# Side-chain swaps in a minibinder for 3-dehydroquinate dehydratase

The starting design is a 63-residue minibinder that lays its first strand alongside a strand of 3-dehydroquinate dehydratase from Thermotoga maritima and rests its first helix against a neighbouring target helix. Nothing here has been tested at the bench: all structures and effects on binding are computed.

Target sequence: MKVLVVNGPNLNMLGKRDKNIYGNFSHEDLVKMIEDWGRKNGVEVEVFQSNHEGKILDRLHRLDFDGLVINPGAFTHYSYAIRDALEIVKVPKVEVHISNIHRREEFRRRSVTAEVCDGQISGLGVYGYLLALEYIKKKLEELT

Starting binder: GYKHNVYLYLDDPEIRLEIAKLLLKEYVGAEETDRYMAEHAGEDRRAALLELGRQNGIDAVLQ

The predicted pose of the binder on its target:
């Protein structure tokens, strides 16, 4: 089975602005964590990141995965293009958010994209990705 | 007051509880979580998971 992980805008900059903090968790660290999970669990994983809405659409349209984890970044709150692409995707799919919800503006709590997903996991930092992957694995095993 | 608000919405109710338990294992500890759930096995599973989270500073929405 193959699970695609899509990271939207600015997630390539994860951890890069903490100049004085040791052990910063970068996007490269996130990819490694997800790939390690895939090896441990016998699941093929791919992480795709783009700042470009159209590239995210094109990647989703390939439909070459059995499950999807997506953090759409800011597109979460207003991209009906991504929402419509997610409706085309018929495999188990979970939206995730790293962000600390105690610091979010009111408008950031609305997701137009999660409405067409199997769920949303928010407020757990990068561990939300692993929980989403666990959900998808359990869901795919249940379907077989 | 200040809270750690966790949103865990998943369409499969049984898997949702399994994922909630994994969350608690990460933030509380695997041994402590397993011990607590065994000690509270006669109670509603969802309620026990939420209470363990609350006792450890985790305010979760499980839907």
């Amino acid at each position: 089975m193959k699970v695609l992980v899509v990271n939207g805008p600015n997630l390539n900059m994860l951890g890069k602005r903490d100049k004085n903090i040791y052990g910063n968790f970068s996007h490269e660290d996130l990819v490694k964590m997800i790939e390690d999970w895939g090896r441990k669990n016998g699941v093929e994983v791919e992480v795709f990141q783009s700042n470009h809405e159209g590239k995210i659409l094109d990647r989703l349209h390939r439909l070459d995965f059995d499950g999807l984890v997506i953090n759409p970044g800011a597109f979460t709150h207003y991209s009906y293009a991504i929402r419509d692409a997610l409706e085309i995707v018929k495999v188990p799919k979970v939206e995730v958010h790293i962000s600390n919800i105690h610091r979010r503006e009111e408008f950031r709590r609305r997701s137009v994209t999660a409405e067409v997903c199997d769920g949303q996991i928010s407020g757990l930092g990068v561990y939300g990705y692993l929980l989403a992957l666990e959900y998808i694995k359990k869901k795919l095993e249940e379907l077989t | 007051g200040y809270k750690h608000n966790v949103y865990l919405y998943l369409d499969d109710p049984e898997i949702r509880l399994e994922i909630a338990k994994l969350l608690l294992k990460e933030y509380v500890g695997a041994e402590e979580t397993d011990r607590y759930m065994a000690e509270h096995a006669g109670e509603d599973r969802r309620a026990a998971l939420l209470e363990l989270g609350r006792q450890n500073g985790i305010d979760a929405v499980l839907q």

The binder's Tyr7, Tyr9 and Asp11 form backbone hydrogen bonds with the target's Ser122, Gln120 and Asp118, respectively. Binder Ile15 and Ile19 lie against the target helix around Tyr135. Each mutant is made from, and compared with, the best design so far, called the incumbent.

## L10Y

What does a tyrosine at binder position 10 do? Predicted affinity falls sharply. Leu10 sits on the strand against target Val94 and Tyr135, whereas the mutant cannot be placed reliably. The site probably lacks room for a larger ring with a polar tip.

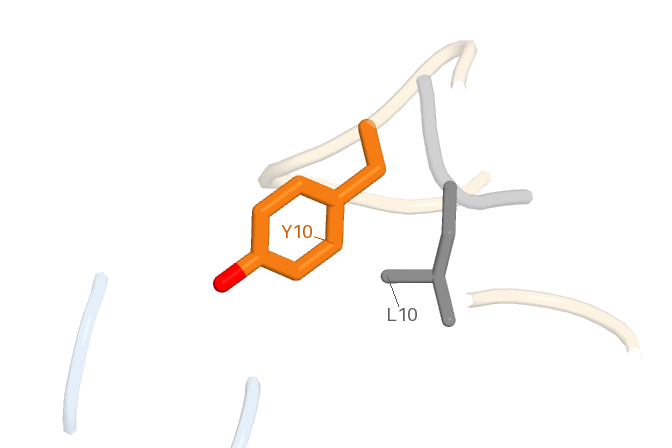
L10Y with the old binder overlaid on the new, old side chain gray and new orange; target residues, blue in other close-ups, are too distant to draw. In every panel, a dashed line is a polar contact in that particular model; a bond that most other predictions lack is treated as absent in the text.

## N5L/L10S/E26Y/Y27F

How does serine at position 10 fare alongside N5L, E26Y and Y27F? This mutant is predicted to bind far worse, and its position on the target becomes uncertain. Small, polar serine plausibly cannot replace Leu10's hydrophobic contacts. The swaps at 26 and 27 also alter residues touching target Tyr127 and Leu124, so the cause is not isolated.

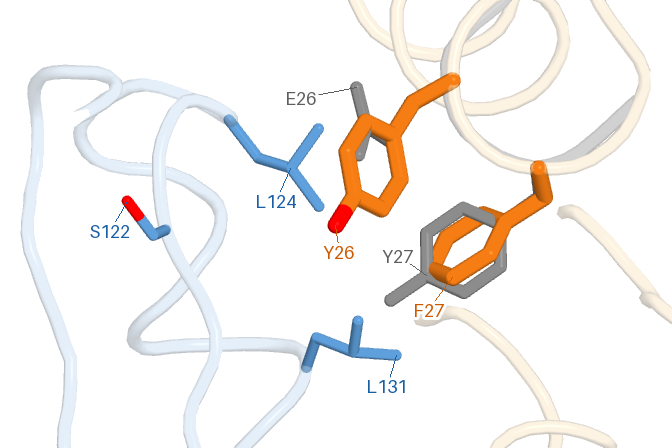
Y27F and E26Y, with the old binder overlaid, near target Ser122, Leu124 and Leu131.

## Y2Q/N5I/Y7V/D11M

What follows from N5I and Y7V on the strand, with Y2Q and D11M in the flanking loops? Predicted affinity falls slightly. Binder Ile5 reaches target Asn100 and Arg103, while Val7 touches target His102 in place of Gln120. The backbone bonds at binder positions 7 and 11 survive, which may explain the small cost.

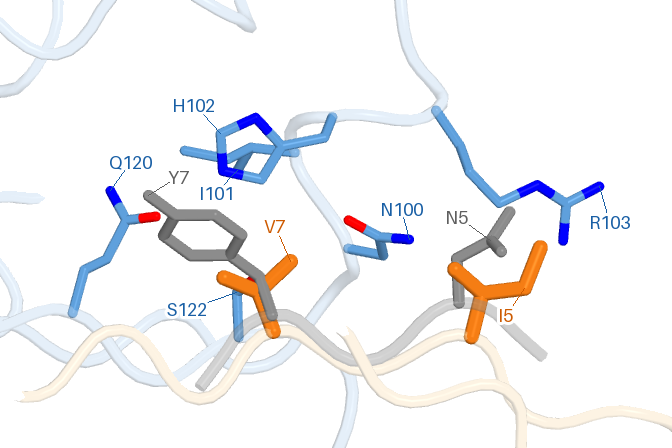
Y7V and N5I among target Asn100, His102, Arg103, Gln120 and Ser122.

## Y2N/V6M/Y7L/I19M

What if methionines enter at 6 and 19, together with Y2N and Y7L? The mutant is predicted to bind far worse. Binder Met19 keeps Ile19's partners on the target helix, and Met6 still touches target Leu124. Binder Tyr27 loses Leu124, and binder Lys3 approaches the like-charged target Arg103, but these shifts hardly explain so large a drop.

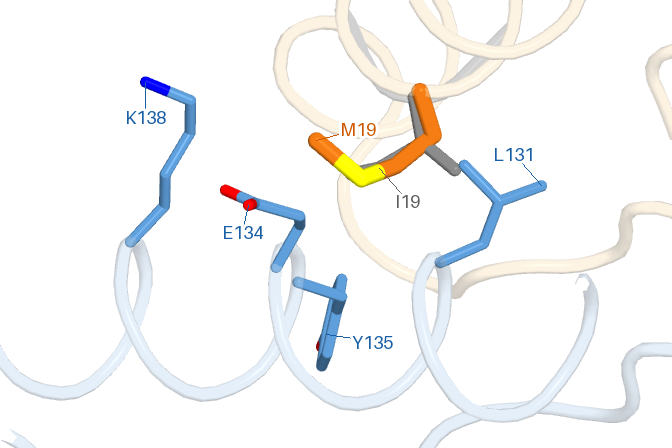
I19M beside target Leu131, Glu134, Tyr135 and Lys138.

## D11K

Does reversing the charge at loop position 11 matter? Predicted affinity rises, and this mutant replaces the start as incumbent. Lys11 keeps the backbone bond and packing with target Asp118 and adds a hydrogen bond to the backbone of target Cys117. Removing an acid from beside another acid probably helps too. Nearby, binder Leu10 gains contact with target Ile121, although binder Glu18 loses its salt bridge to target Lys138.

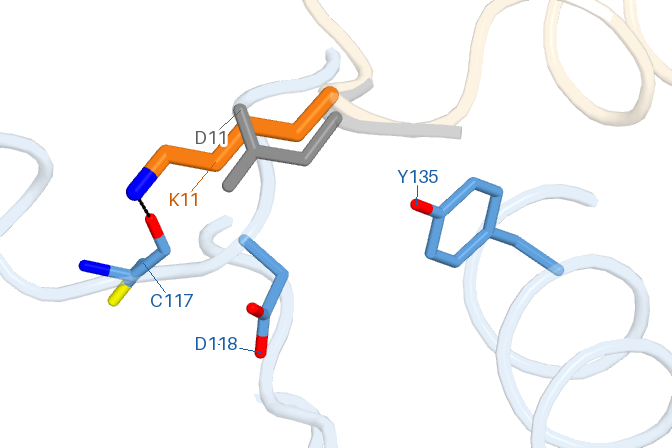
D11K with target Cys117, Asp118 and Tyr135.

## Y7L/I15K/I19H/L23V

How does the binder respond to I15K, I19H and L23V on its helix, plus Y7L? Predicted affinity falls steeply, and no dependable arrangement emerges. The incumbent's Ile15, Ile19 and Leu23 cover a surface including target Leu124, Leu131 and Tyr135. Polar or shorter replacements probably cover it poorly, and Lys15 may repel target Lys138 and Lys139.

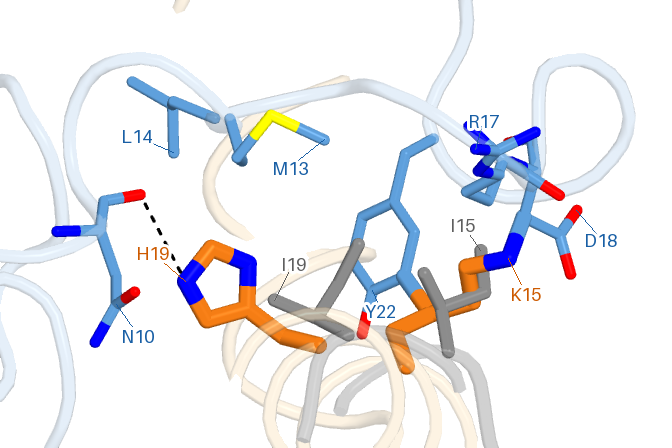
I15K and I19H, with the old binder overlaid, near target Asn10, Met13, Leu14, Arg17, Asp18 and Tyr22.

## Y7H/L10Y/K11Q/E26F

What happens when L10Y comes with Y7H, K11Q and E26F? The combination is predicted to bind far worse. Its contacts are too uncertain to interpret, but it gives up both Leu10 and the lysine that bonds to target Cys117. Since L10Y alone causes a similar fall, it may be enough here.

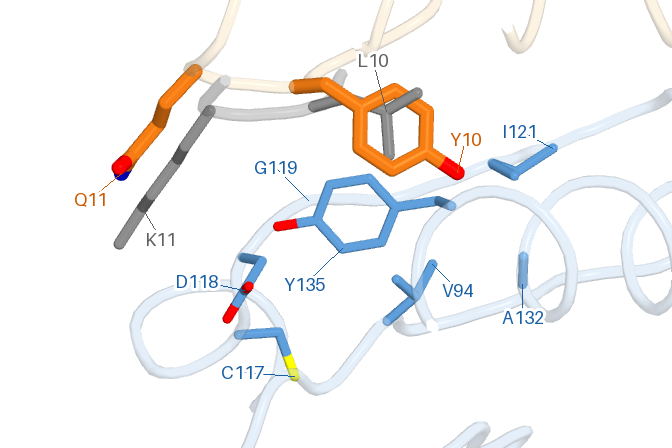
L10Y and K11Q with target Val94, Cys117, Asp118, Ile121 and Tyr135.

## N5Y/V6Y

How do tyrosines at strand positions 5 and 6 compare? Predicted affinity falls. Tyr5 still touches target Arg103 but lacks the backbone bond to target Asn100 that Asn5 makes in the incumbent. Tyr6 stays on target Leu124, while binder Tyr27 loses it. The rings may crowd this end of the strand.

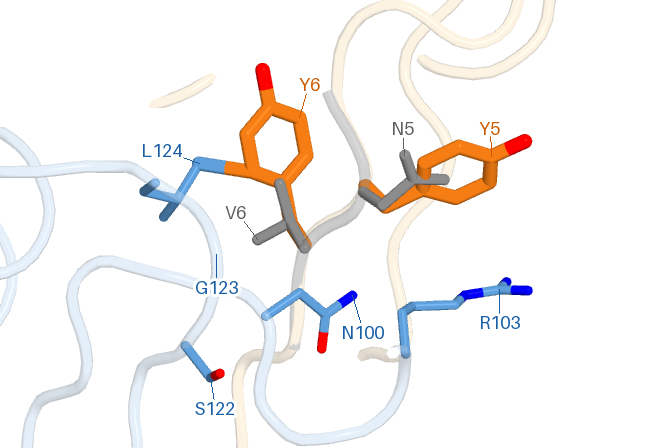
N5Y and V6Y near target Asn100, Arg103 and Leu124.

## Y7H/L22I

What comes of pairing Y7H on the strand with L22I on the helix? Predicted affinity is about the same, so the incumbent stays. His7 keeps its contact with target His102 and its backbone bond to Ser122 but loses Gln120. Binder Ile22 touches target Leu131 as well as Glu134. Small gains and losses may cancel.

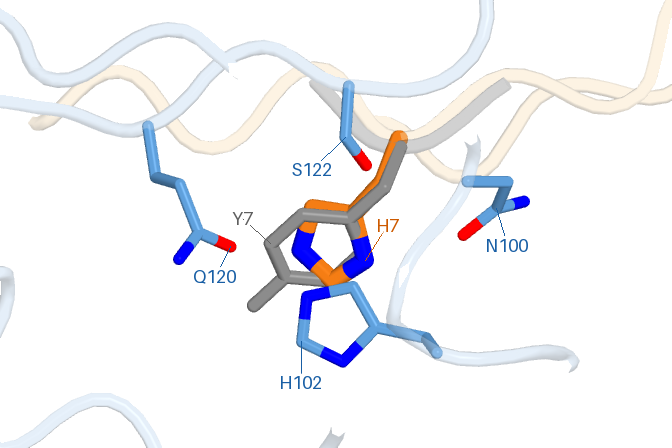
Y7H with target Asn100, His102, Gln120 and Ser122.

## E26R/D59N

What is the effect of replacing two acids through E26R and D59N? The mutant is predicted to bind slightly better, and both swaps carry forward. Arg26 rests on target Tyr127 as Glu26 does, while Asn59, on the binder's second strand, gives up a salt bridge to target Arg103. These contacts do not account for the gain.

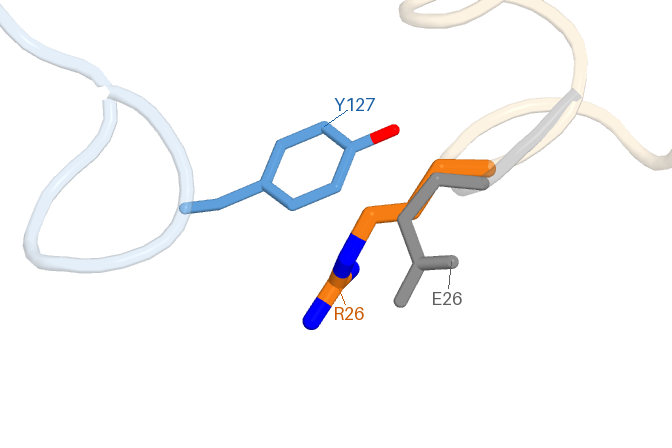
E26R beside target Tyr127.

## K3P/Y9R/E18D/L23M

Where do K3P, Y9R, E18D and L23M together leave the design? Predicted affinity rises, and all four join the incumbent. Pro3 brings a previously unengaged loop position onto target Leu124, and Met23 retains target Leu124 and Leu131. Arg9 keeps the backbone bond to target Gln120 but loses Gly119. Asp18 touches target Lys138 without the salt bridge that Glu18 has by now regained. The added hydrophobic contact at Pro3 could contribute, though no mutant tests it alone.

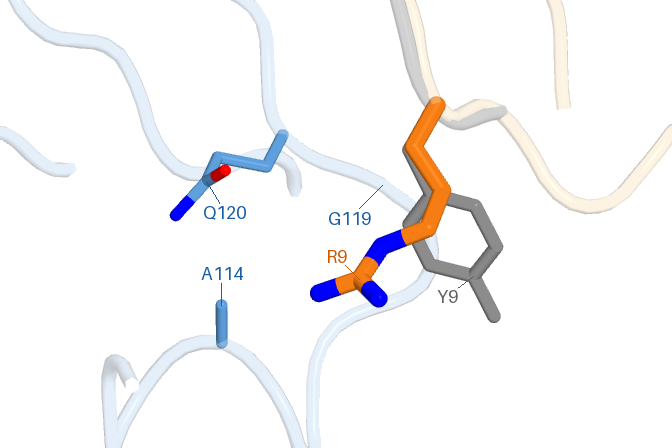
Y9R near target Ala114, Gly119 and Gln120.

## Y7F

Does removing the hydroxyl from binder Tyr7 make a difference? Predicted affinity barely moves, and tyrosine stays. Phe7 keeps the same contacts with target His102, Gln120 and Ser122, suggesting that the hydroxyl adds little.

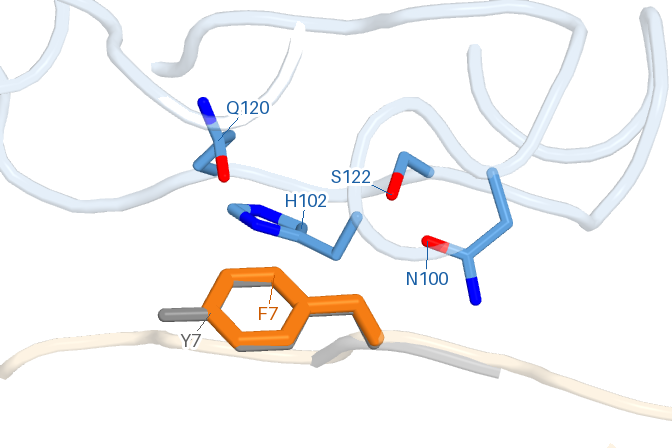
Y7F among target Asn100, His102, Gln120 and Ser122.

## D18Q

What about neutral glutamine at helix position 18? It is predicted to bind about as well as the incumbent and is not kept. Gln18 adds a hydrogen bond to target Lys138, perhaps worth little because water competes for such bonds.

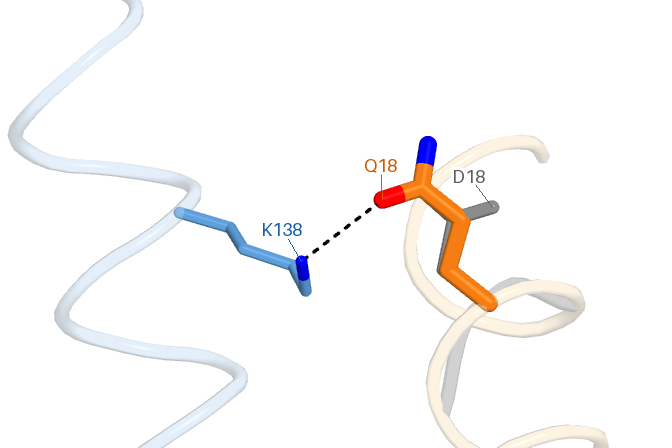
D18Q beside target Lys138.

## P3H/N5S/I15L/G53A

How does the set P3H, N5S, I15L and G53A perform? Predicted affinity falls a little, leaving the incumbent in place. Leu15 keeps Ile15's partners, Ser5 adds a hydrogen bond to target Asn100, and position 53 makes no lasting contact either way. His3 loses proline's contact with target Leu124, a possible cause.

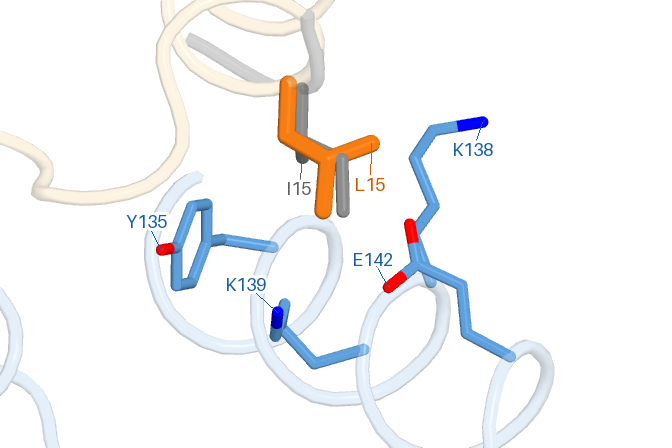
I15L with target Tyr135, Lys138, Lys139 and Glu142.

## K3P/Y9R/D11K/E18D/L23M/E26R/D59N

The best design overall carries these seven swaps. It is predicted to bind far better than the start, with a confidently modelled interface.

Its sequence: GYPHNVYLRLKDPEIRLDIAKLMLKRYVGAEETDRYMAEHAGEDRRAALLELGRQNGINAVLQ

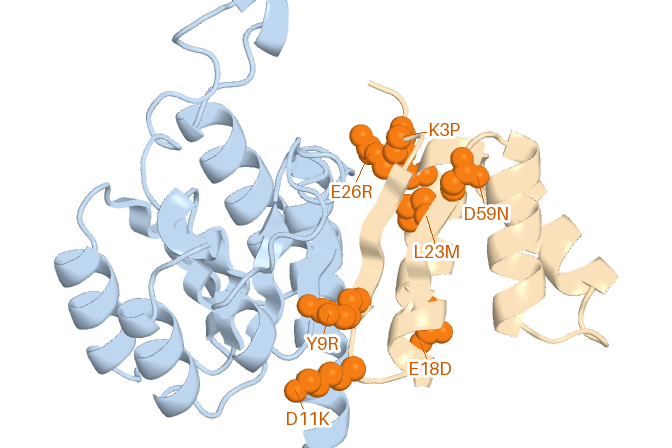
The whole final complex, target pale blue and binder pale orange, with side chains that differ from the start as orange spheres.

## What this target wants

The predictions favor a binder whose backbone at positions 7, 9 and 11 pairs with target Ser122, Gln120 and Asp118. The side chains at 7 and 9 have some freedom, with tyrosine, phenylalanine and apparently histidine all serving at 7. Single swaps give the clearest preferences: leucine over tyrosine at 10, against target Val94, Ile121 and Tyr135, and lysine over aspartate at 11, beside target Asp118.

Combined swaps suggest keeping aliphatic side chains at binder positions 15 and 19 against the target helix, and surrounding target Leu124 with proline at 3, valine at 6 and leucine or methionine at 23. A salt bridge from position 18 appears dispensable. The predictions argue against tyrosine at 10 and, less certainly, against serine there, bulky residues at 6, and polar residues at 15 and 19.